Changing a nanobody against a Fur family transcriptional regulator

The target, a Fur family transcriptional regulator from Actinomycetes: MTRQRAAVRQALADCPGFVSAQELHALMGGAGVRVGLTTVYRALQDLERAGAADVVRDDVGERLYRHRPGAGHRHYLICRHCRRNQLLDADVVERWVADVVRSTGFADVEHTLELTGICGGCRSDVDAGGSGAPPPL

The starting nanobody, numbered sequentially rather than by an antibody scheme: QVQLVEYGGGSVQAGGYLRLSCVASGSTPLIFAMGWYRQAPGKERELVASILRSGLSFYADSVKGRFTISRDNAKNTVYLQMNSLKPEDTAVYYCAALPLGRVDRQYWGQGTQVTVSS

Structure prediction before any mutation:
Amino acid sequence: MTRQRAAVRQALADCPGFVSAQELHALMGGAGVRVGLTTVYRALQDLERAGAADVVRDDVGERLYRHRPGAGHRHYLICRHCRRNQLLDADVVERWVADVVRSTGFADVEHTLELTGICGGCRSDVDAGGSGAPPPL
Amino acid sequence: QVQLVEYGGGSVQAGGYLRLSCVASGSTPLIFAMGWYRQAPGKERELVASILRSGLSFYADSVKGRFTISRDNAKNTVYLQMNSLKPEDTAVYYCAALPLGRVDRQYWGQGTQVTVSS
Repeated sequence: MTRQRAAVRQALADCPGFVSAQELHALMGGAGVRVGLTTVYRALQDLERAGAADVVRDDVGERLYRHRPGAGHRHYLICRHCRRNQLLDADVVERWVADVVRSTGFADVEHTLELTGICGGCRSDVDAGGSGAPPPL
Repeated sequence: QVQLVEYGGGSVQAGGYLRLSCVASGSTPLIFAMGWYRQAPGKERELVASILRSGLSFYADSVKGRFTISRDNAKNTVYLQMNSLKPEDTAVYYCAALPLGRVDRQYWGQGTQVTVSS
């Protein structure tokens, strides 16, 4: 793993929510980490293939990534506005999936489930755009 | 909305040290990174150091080995230990926070003056 790709992996691990490749690239640049956008795309692809990142799509189809620190499937509730997320206790979903497998006899069944909505903070403060930007970076 | 307040600026002689702190308060969006910038008279603002949630840190070449950034997540505080200070370190130092989110912008403190005399 190259130094640049390791930097992308660590930056994703430090993200507190889901991000697109372009957003991660911009965040890394803002933090002083100089990595090309193509390197960010490739590193995120590699993490997804290795099962080290969870991937969801937003309402326009853009891929959003989040670091996955361990094995096991995770289900998230994600704010469409601020990307704040919460890991769900999905035992009921996993039980239902297991019942479907038993009743149909299918093998190697996979499932995806993510919930999206607007968090409480964003509902009460939906127009909290950027503060005045006195100095640029 | 995040409010950033800097502490610890002042005047020292060359070879001296200072420790800056930045306390974040208020309504907190998700923060990716915090850091310190500086601007000397007649120069552009430059990134001095940044730190991620894990403690991974990055430094400008001009301060590497002399400055150390650290954070205390429980206190929402970021520190900049500045050792072996030089007159060229004289500047206004700004704390900054880089939030996660498509519409969010970088947040800035009001700045604190650091003056290093020969």

All structures and binding effects described here are predicted by computation, not measured.

1. What happens to target binding when the binder carries T28->V in CDR1? Result: Binding probably deteriorates. T28 hydrogen-bonds to target R84 through its backbone, and the variant has no reliable pose. Valine has the same backbone, so that contact does not explain the loss. The starting design remains the parent sequence, the best so far.

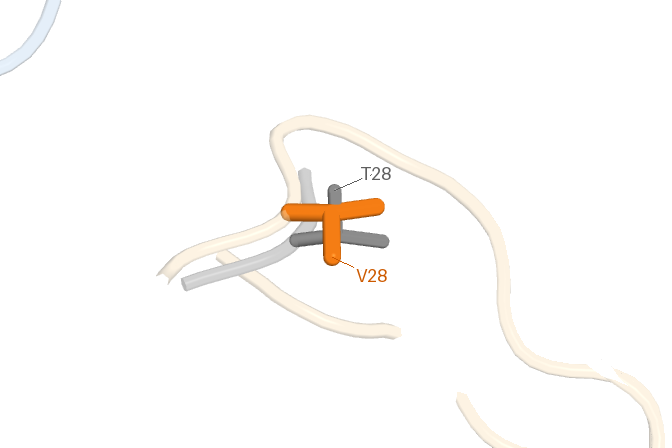
T28->V, with the old side chain gray and the new one orange; target residues, blue in close-ups, are too distant to appear here. These views use one predicted model apiece and draw its polar contacts as dashes; the text follows the consensus of the predictions, so the two can differ.

2. Does R102->W/Q106->L in CDR3 hurt binding? Result: Yes, it is predicted to hurt. R102 has no consistent target contact, and Q106 only grazes target L137. With both hydrophobic replacements, the binder cannot be placed reliably. Neither change can be blamed individually, and both are dropped.

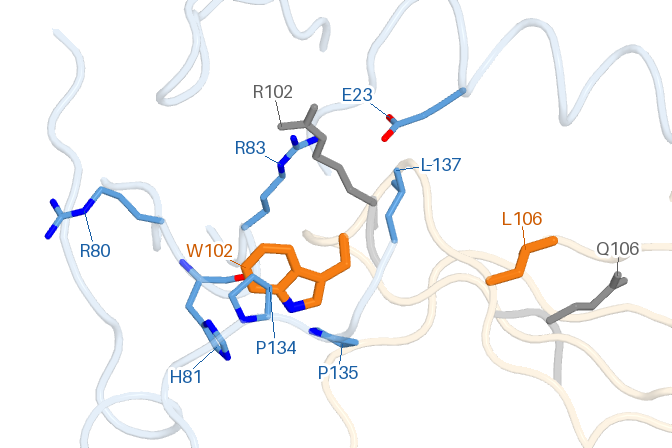
R102->W/Q106->L, with target residues including E23, R83 and L137.

3. Is Q106->F in CDR3 an upgrade? Result: Yes, a predicted upgrade. Instead of grazing target L137, the new ring lies against target G30. Glycine leaves the helix surface exposed, which may suit a flat aromatic group. Binder L98 shifts from target L27 to A31, and binder W108 leaves target P135. This design becomes the parent sequence.

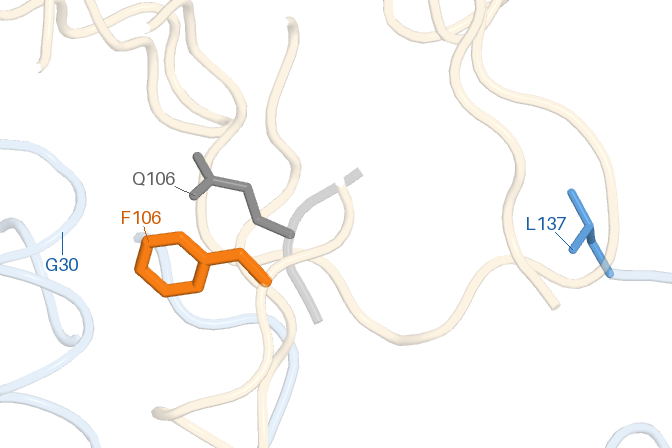
Q106->F, with target G30 and L137.

4. How is the thermodynamic favourability of binding affected by L100->H in CDR3? Result: It is expected to go down. Leucine rests on target P16 and G17. Histidine keeps both, adds C15 and V19, and hydrogen-bonds to the backbone of G17 and F18. Those bonds may not repay the cost of taking a polar ring out of water. L100 stays.

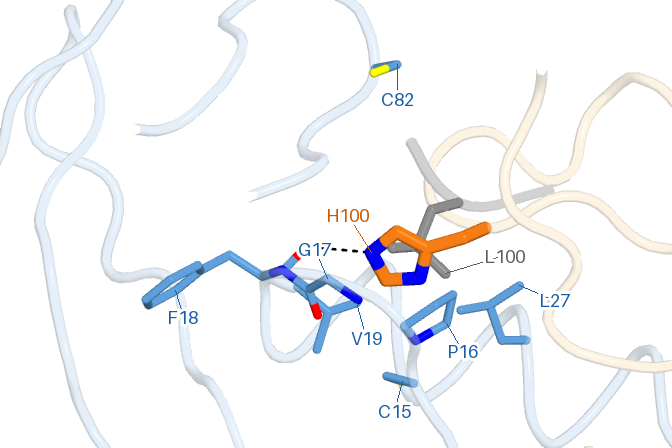
L100->H, with the target loop from C15 to V19.

5. What happens to binding when the binder carries P29->D in CDR1? Result: Binding probably improves. Proline hardly reaches target R84, whereas aspartate forms a salt bridge with it. This charge pairing appears to outweigh the loss of binder T28's backbone hydrogen bond to the same arginine. D29 joins the parent sequence.

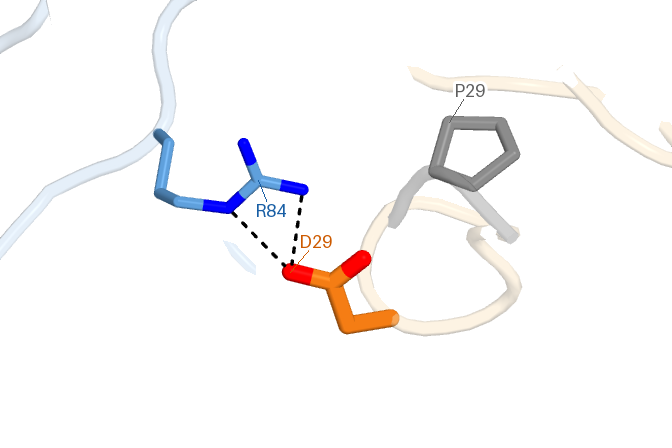
P29->D and target R84, with the old binder laid onto the new pose.

6. Does L56->D in CDR2 hurt binding? Result: No, predicted binding is essentially unchanged. Leucine's contact with target Q10 gives way to a negative charge near target D14. Binder R53 now meets D14, perhaps offsetting the repulsion. The change is not kept.

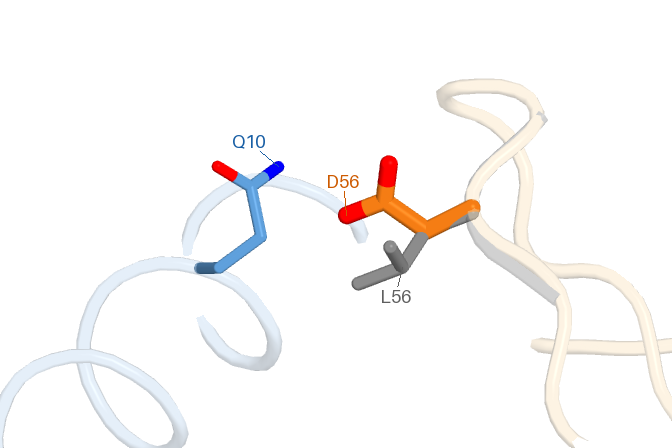
L56->D, with target Q10.

7. Is L100->F in CDR3 an upgrade? Result: No, more of a sidegrade in the prediction. Phenylalanine covers target C15, P16, G17 and V19, as leucine does in the current parent sequence, and also reaches L27. Elsewhere, binder Y37 loses its hydrogen bond to the target's G30 backbone, and binder R53 leaves target P16. Gains and losses seem to cancel, so leucine stays.

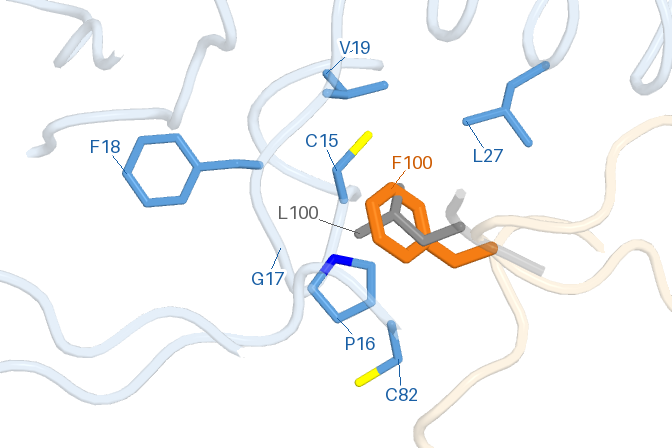
L100->F, with target residues including C15, P16, V19 and L27.

8. How is the thermodynamic favourability of binding affected by F32->W in CDR1? Result: It is predicted to be about the same. Phenylalanine sits against target A11, D14, C15 and L27. Tryptophan adds M28, A31 and a hydrogen bond to the A11 backbone. The site evidently has room for a larger ring, but the contacts do not explain why it earns nothing. F32 is retained.

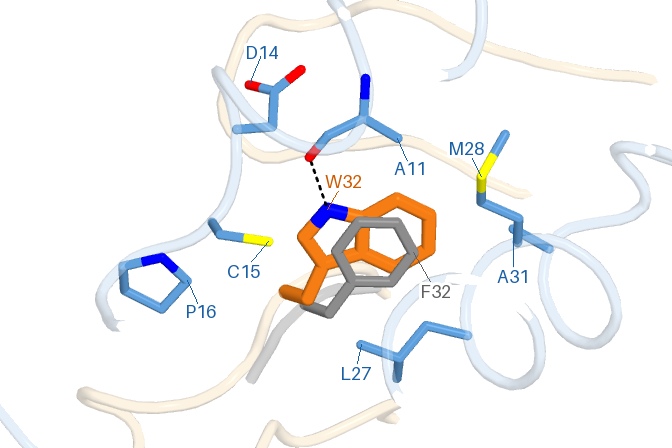
F32->W, with target residues including A11, D14, L27 and M28.

9. What happens to binding with S50->F in CDR2 and R105->V in CDR3? Result: Binding probably deteriorates. Serine touches target A31 and hydrogen-bonds to its backbone, while phenylalanine can only touch it. Position 105 has no lasting target contact before or after. The missing bond is a plausible cause, although the paired changes prevent a firm assignment. Neither is kept.

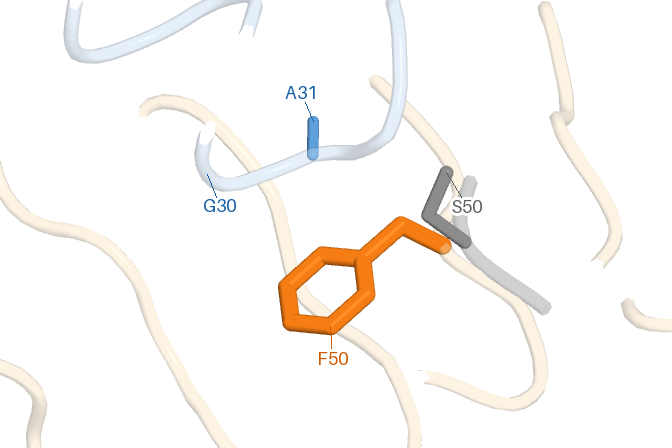
S50->F, with target G30 and A31.

10. Does L98->H in CDR3 hurt binding? Result: Yes, the predicted damage is large. Leucine lies against target G30 and A31, whereas histidine contacts L27 instead. This nonpolar stretch of helix probably offers a polar ring little in exchange for lost water. A new hydrogen bond from binder S54 to target Q10 does not rescue the design, and L98 stays.

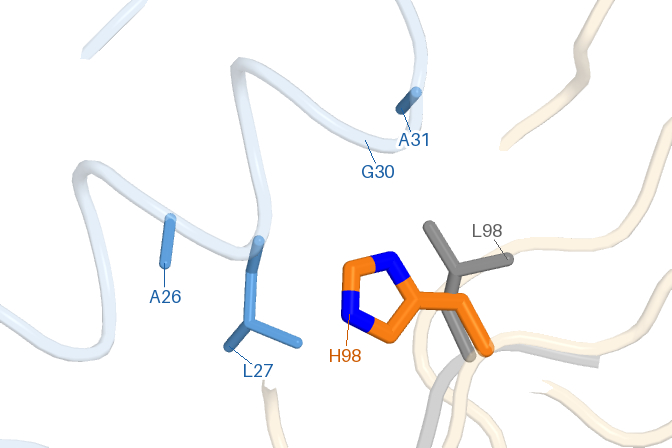
L98->H, with target A26, L27, G30 and A31.

11. Is D29->L/L52->K, in CDR1 and CDR2, an upgrade? Result: No, a major predicted downgrade. In the parent sequence, D29 pairs with target R84 and L52 leans on target D14. Leucine cannot make that salt bridge, and although lysine might seem suited to D14, no dependable pose emerges. Either change could be responsible, and both are discarded.

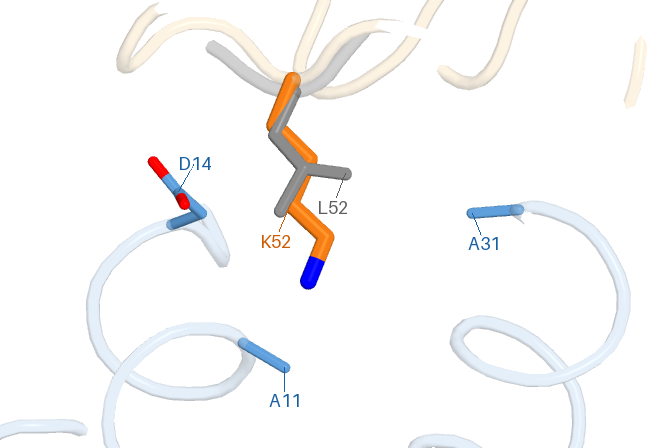
L52->K laid onto the earlier design's pose, with target A11, D14 and A31.

12. How is the thermodynamic favourability of binding affected by L100->R in CDR3? Result: It is predicted to fall sharply. Leucine covers target C15, P16, G17 and V19, while the arginine variant has no convincing placement. As with histidine, a polar side chain seems ill suited to this largely nonpolar patch. The parent sequence stands.

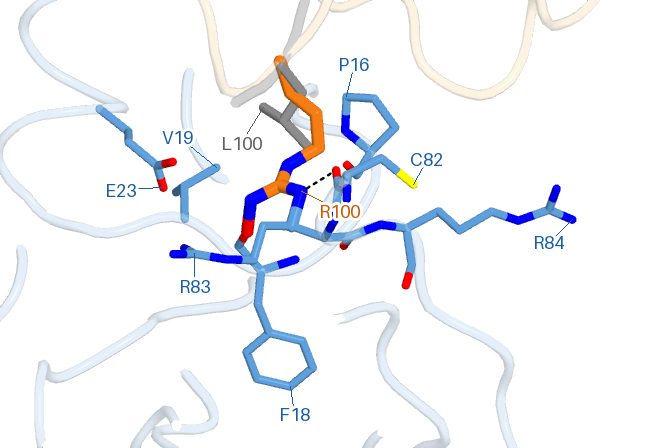
L100->R, with target residues including P16, V19, R83 and R84.

13. What happens to binding with L100->E/G101->R in CDR3? Result: Binding probably deteriorates a great deal. Glutamate keeps leucine's contacts and hydrogen-bonds to the target's G17 backbone, but brings charge onto the same patch. G101 only skims target E23, while arginine there presses against the like-charged target R83. Both effects could be costly, and neither change is kept.

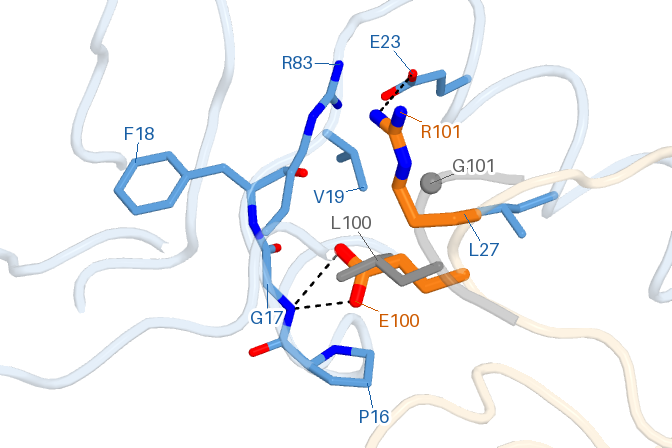
L100->E/G101->R, with target residues including G17, V19, E23 and R83.

14. Does V103->P/D104->P in CDR3 hurt binding? Result: No, it is predicted to help. Neither original residue holds a target contact. P103 still has none, but P104 settles against target E23, A26 and L27. Binder L98 and L100 also gain L27, with L98 leaving A31, and binder R102 reaches target E23. The prolines may stiffen the loop in a shape that fits the helix. Both enter the parent sequence.

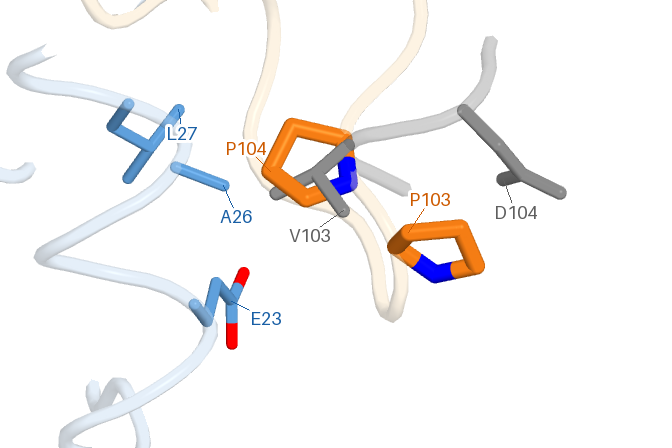
V103->P/D104->P, with target E23, A26 and L27.

15. Is F32->M/R53->W, in CDR1 and CDR2, an upgrade? Result: No, a large predicted downgrade. Methionine keeps target L27 and finds E23, but abandons A11, D14 and C15. Tryptophan touches target P16, as arginine did. The binder shifts, losing D29's salt bridge and S50's hold on target A31. An aromatic ring at 32 may anchor the pose, though R53->W could also contribute. Both are dropped.

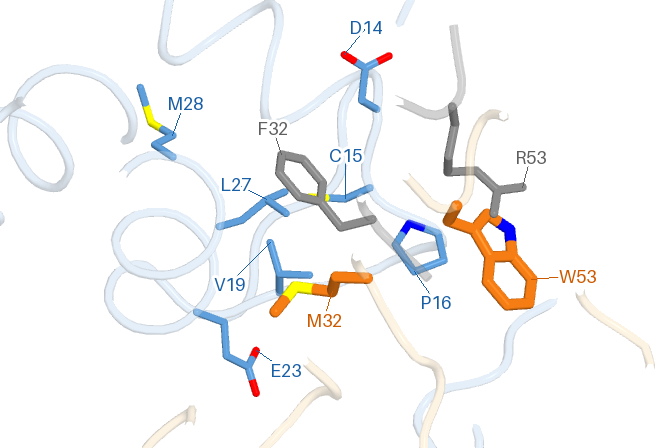
F32->M/R53->W, with target residues including C15, P16, E23 and L27.

16. How is the thermodynamic favourability of binding affected by L52->Y/L100->V, in CDR2 and CDR3? Result: It is expected to stay about level. Tyrosine extends leucine's contact with target D14 to Q10 and A11. The smaller valine retains target P16 and V19 but loses G17 and L27. Binder G101's backbone hydrogen bond to target E23 also disappears, as does binder R102's salt bridge with target E62. The effects may balance, and the parent sequence is unchanged.

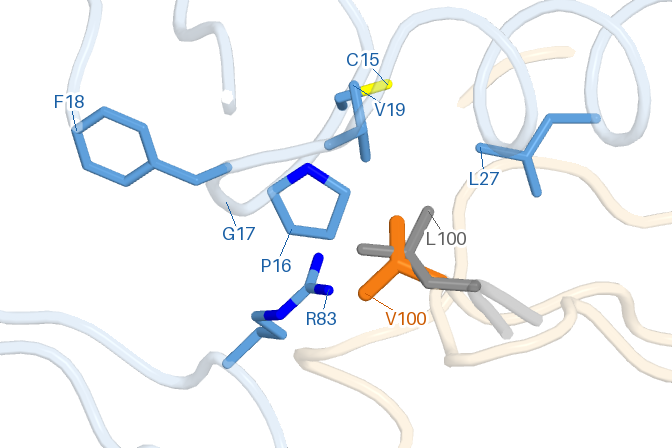
L100->V, with target residues including P16, G17, V19 and L27.

17. What happens to binding when the binder carries L52->G in CDR2? Result: Binding probably stays level. Glycine gives up nearly all of leucine's contact with target D14, while binder R53 gains contact there. Binder F58 moves from target V33 to G32. The side chain at 52 appears dispensable, but removing it brings no advantage, so L52 remains.

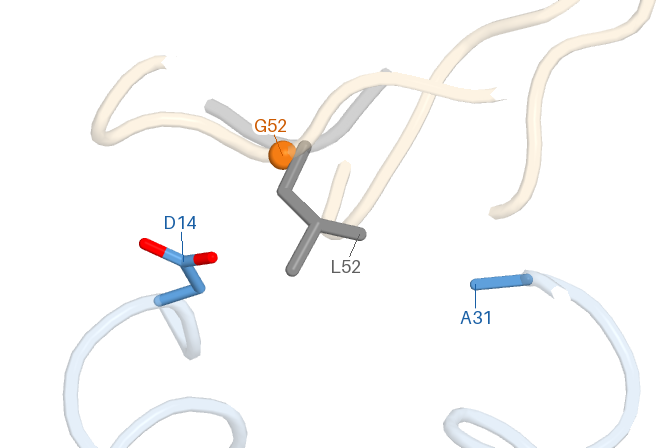
L52->G, with target D14 and A31.

The best design is number 14, which carries P29->D/V103->P/D104->P/Q106->F. It is predicted to bind far better than the start, and its modelled interface is confident.

Its sequence: QVQLVEYGGGSVQAGGYLRLSCVASGSTDLIFAMGWYRQAPGKERELVASILRSGLSFYADSVKGRFTISRDNAKNTVYLQMNSLKPEDTAVYYCAALPLGRPPRFYWGQGTQVTVSS

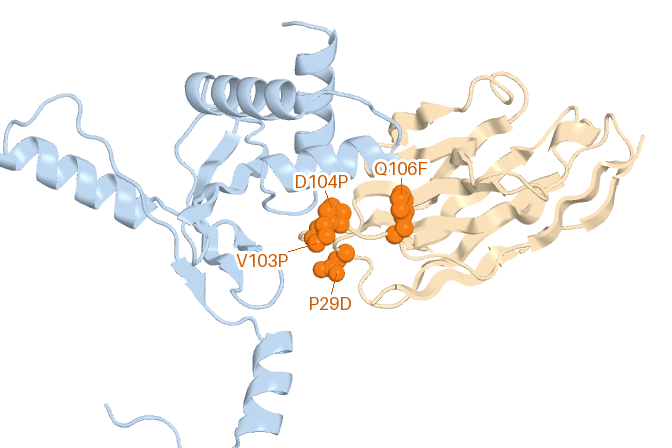
The final complex, with the target pale blue, the binder pale orange and the changed side chains as orange spheres.

The predictions favor a binder that covers the target's helix around L27, G30 and A31 and the loop from C15 to V19 with nonpolar side chains. That means an aromatic ring at binder position 32, leucine at 98, a hydrophobic residue at 100, prolines together at 103 and 104, and phenylalanine at 106.

Around that core, they favor aspartate at 29 facing target R84 and retaining serine at 50 for the target's A31 backbone. In the final model, binder Y37 and S54 hydrogen-bond to target G30 and D14, and binder R102 forms salt bridges with target D58 and E62, although none is changed on its own. Positions 52 and 56 tolerate some variation.

The predictions argue against histidine at 98, polar or charged residues at 100 and valine at 28, and less clearly against positive charge at 101 beside target R83. Extra contacts or hydrogen bonds alone do not ensure better predicted binding.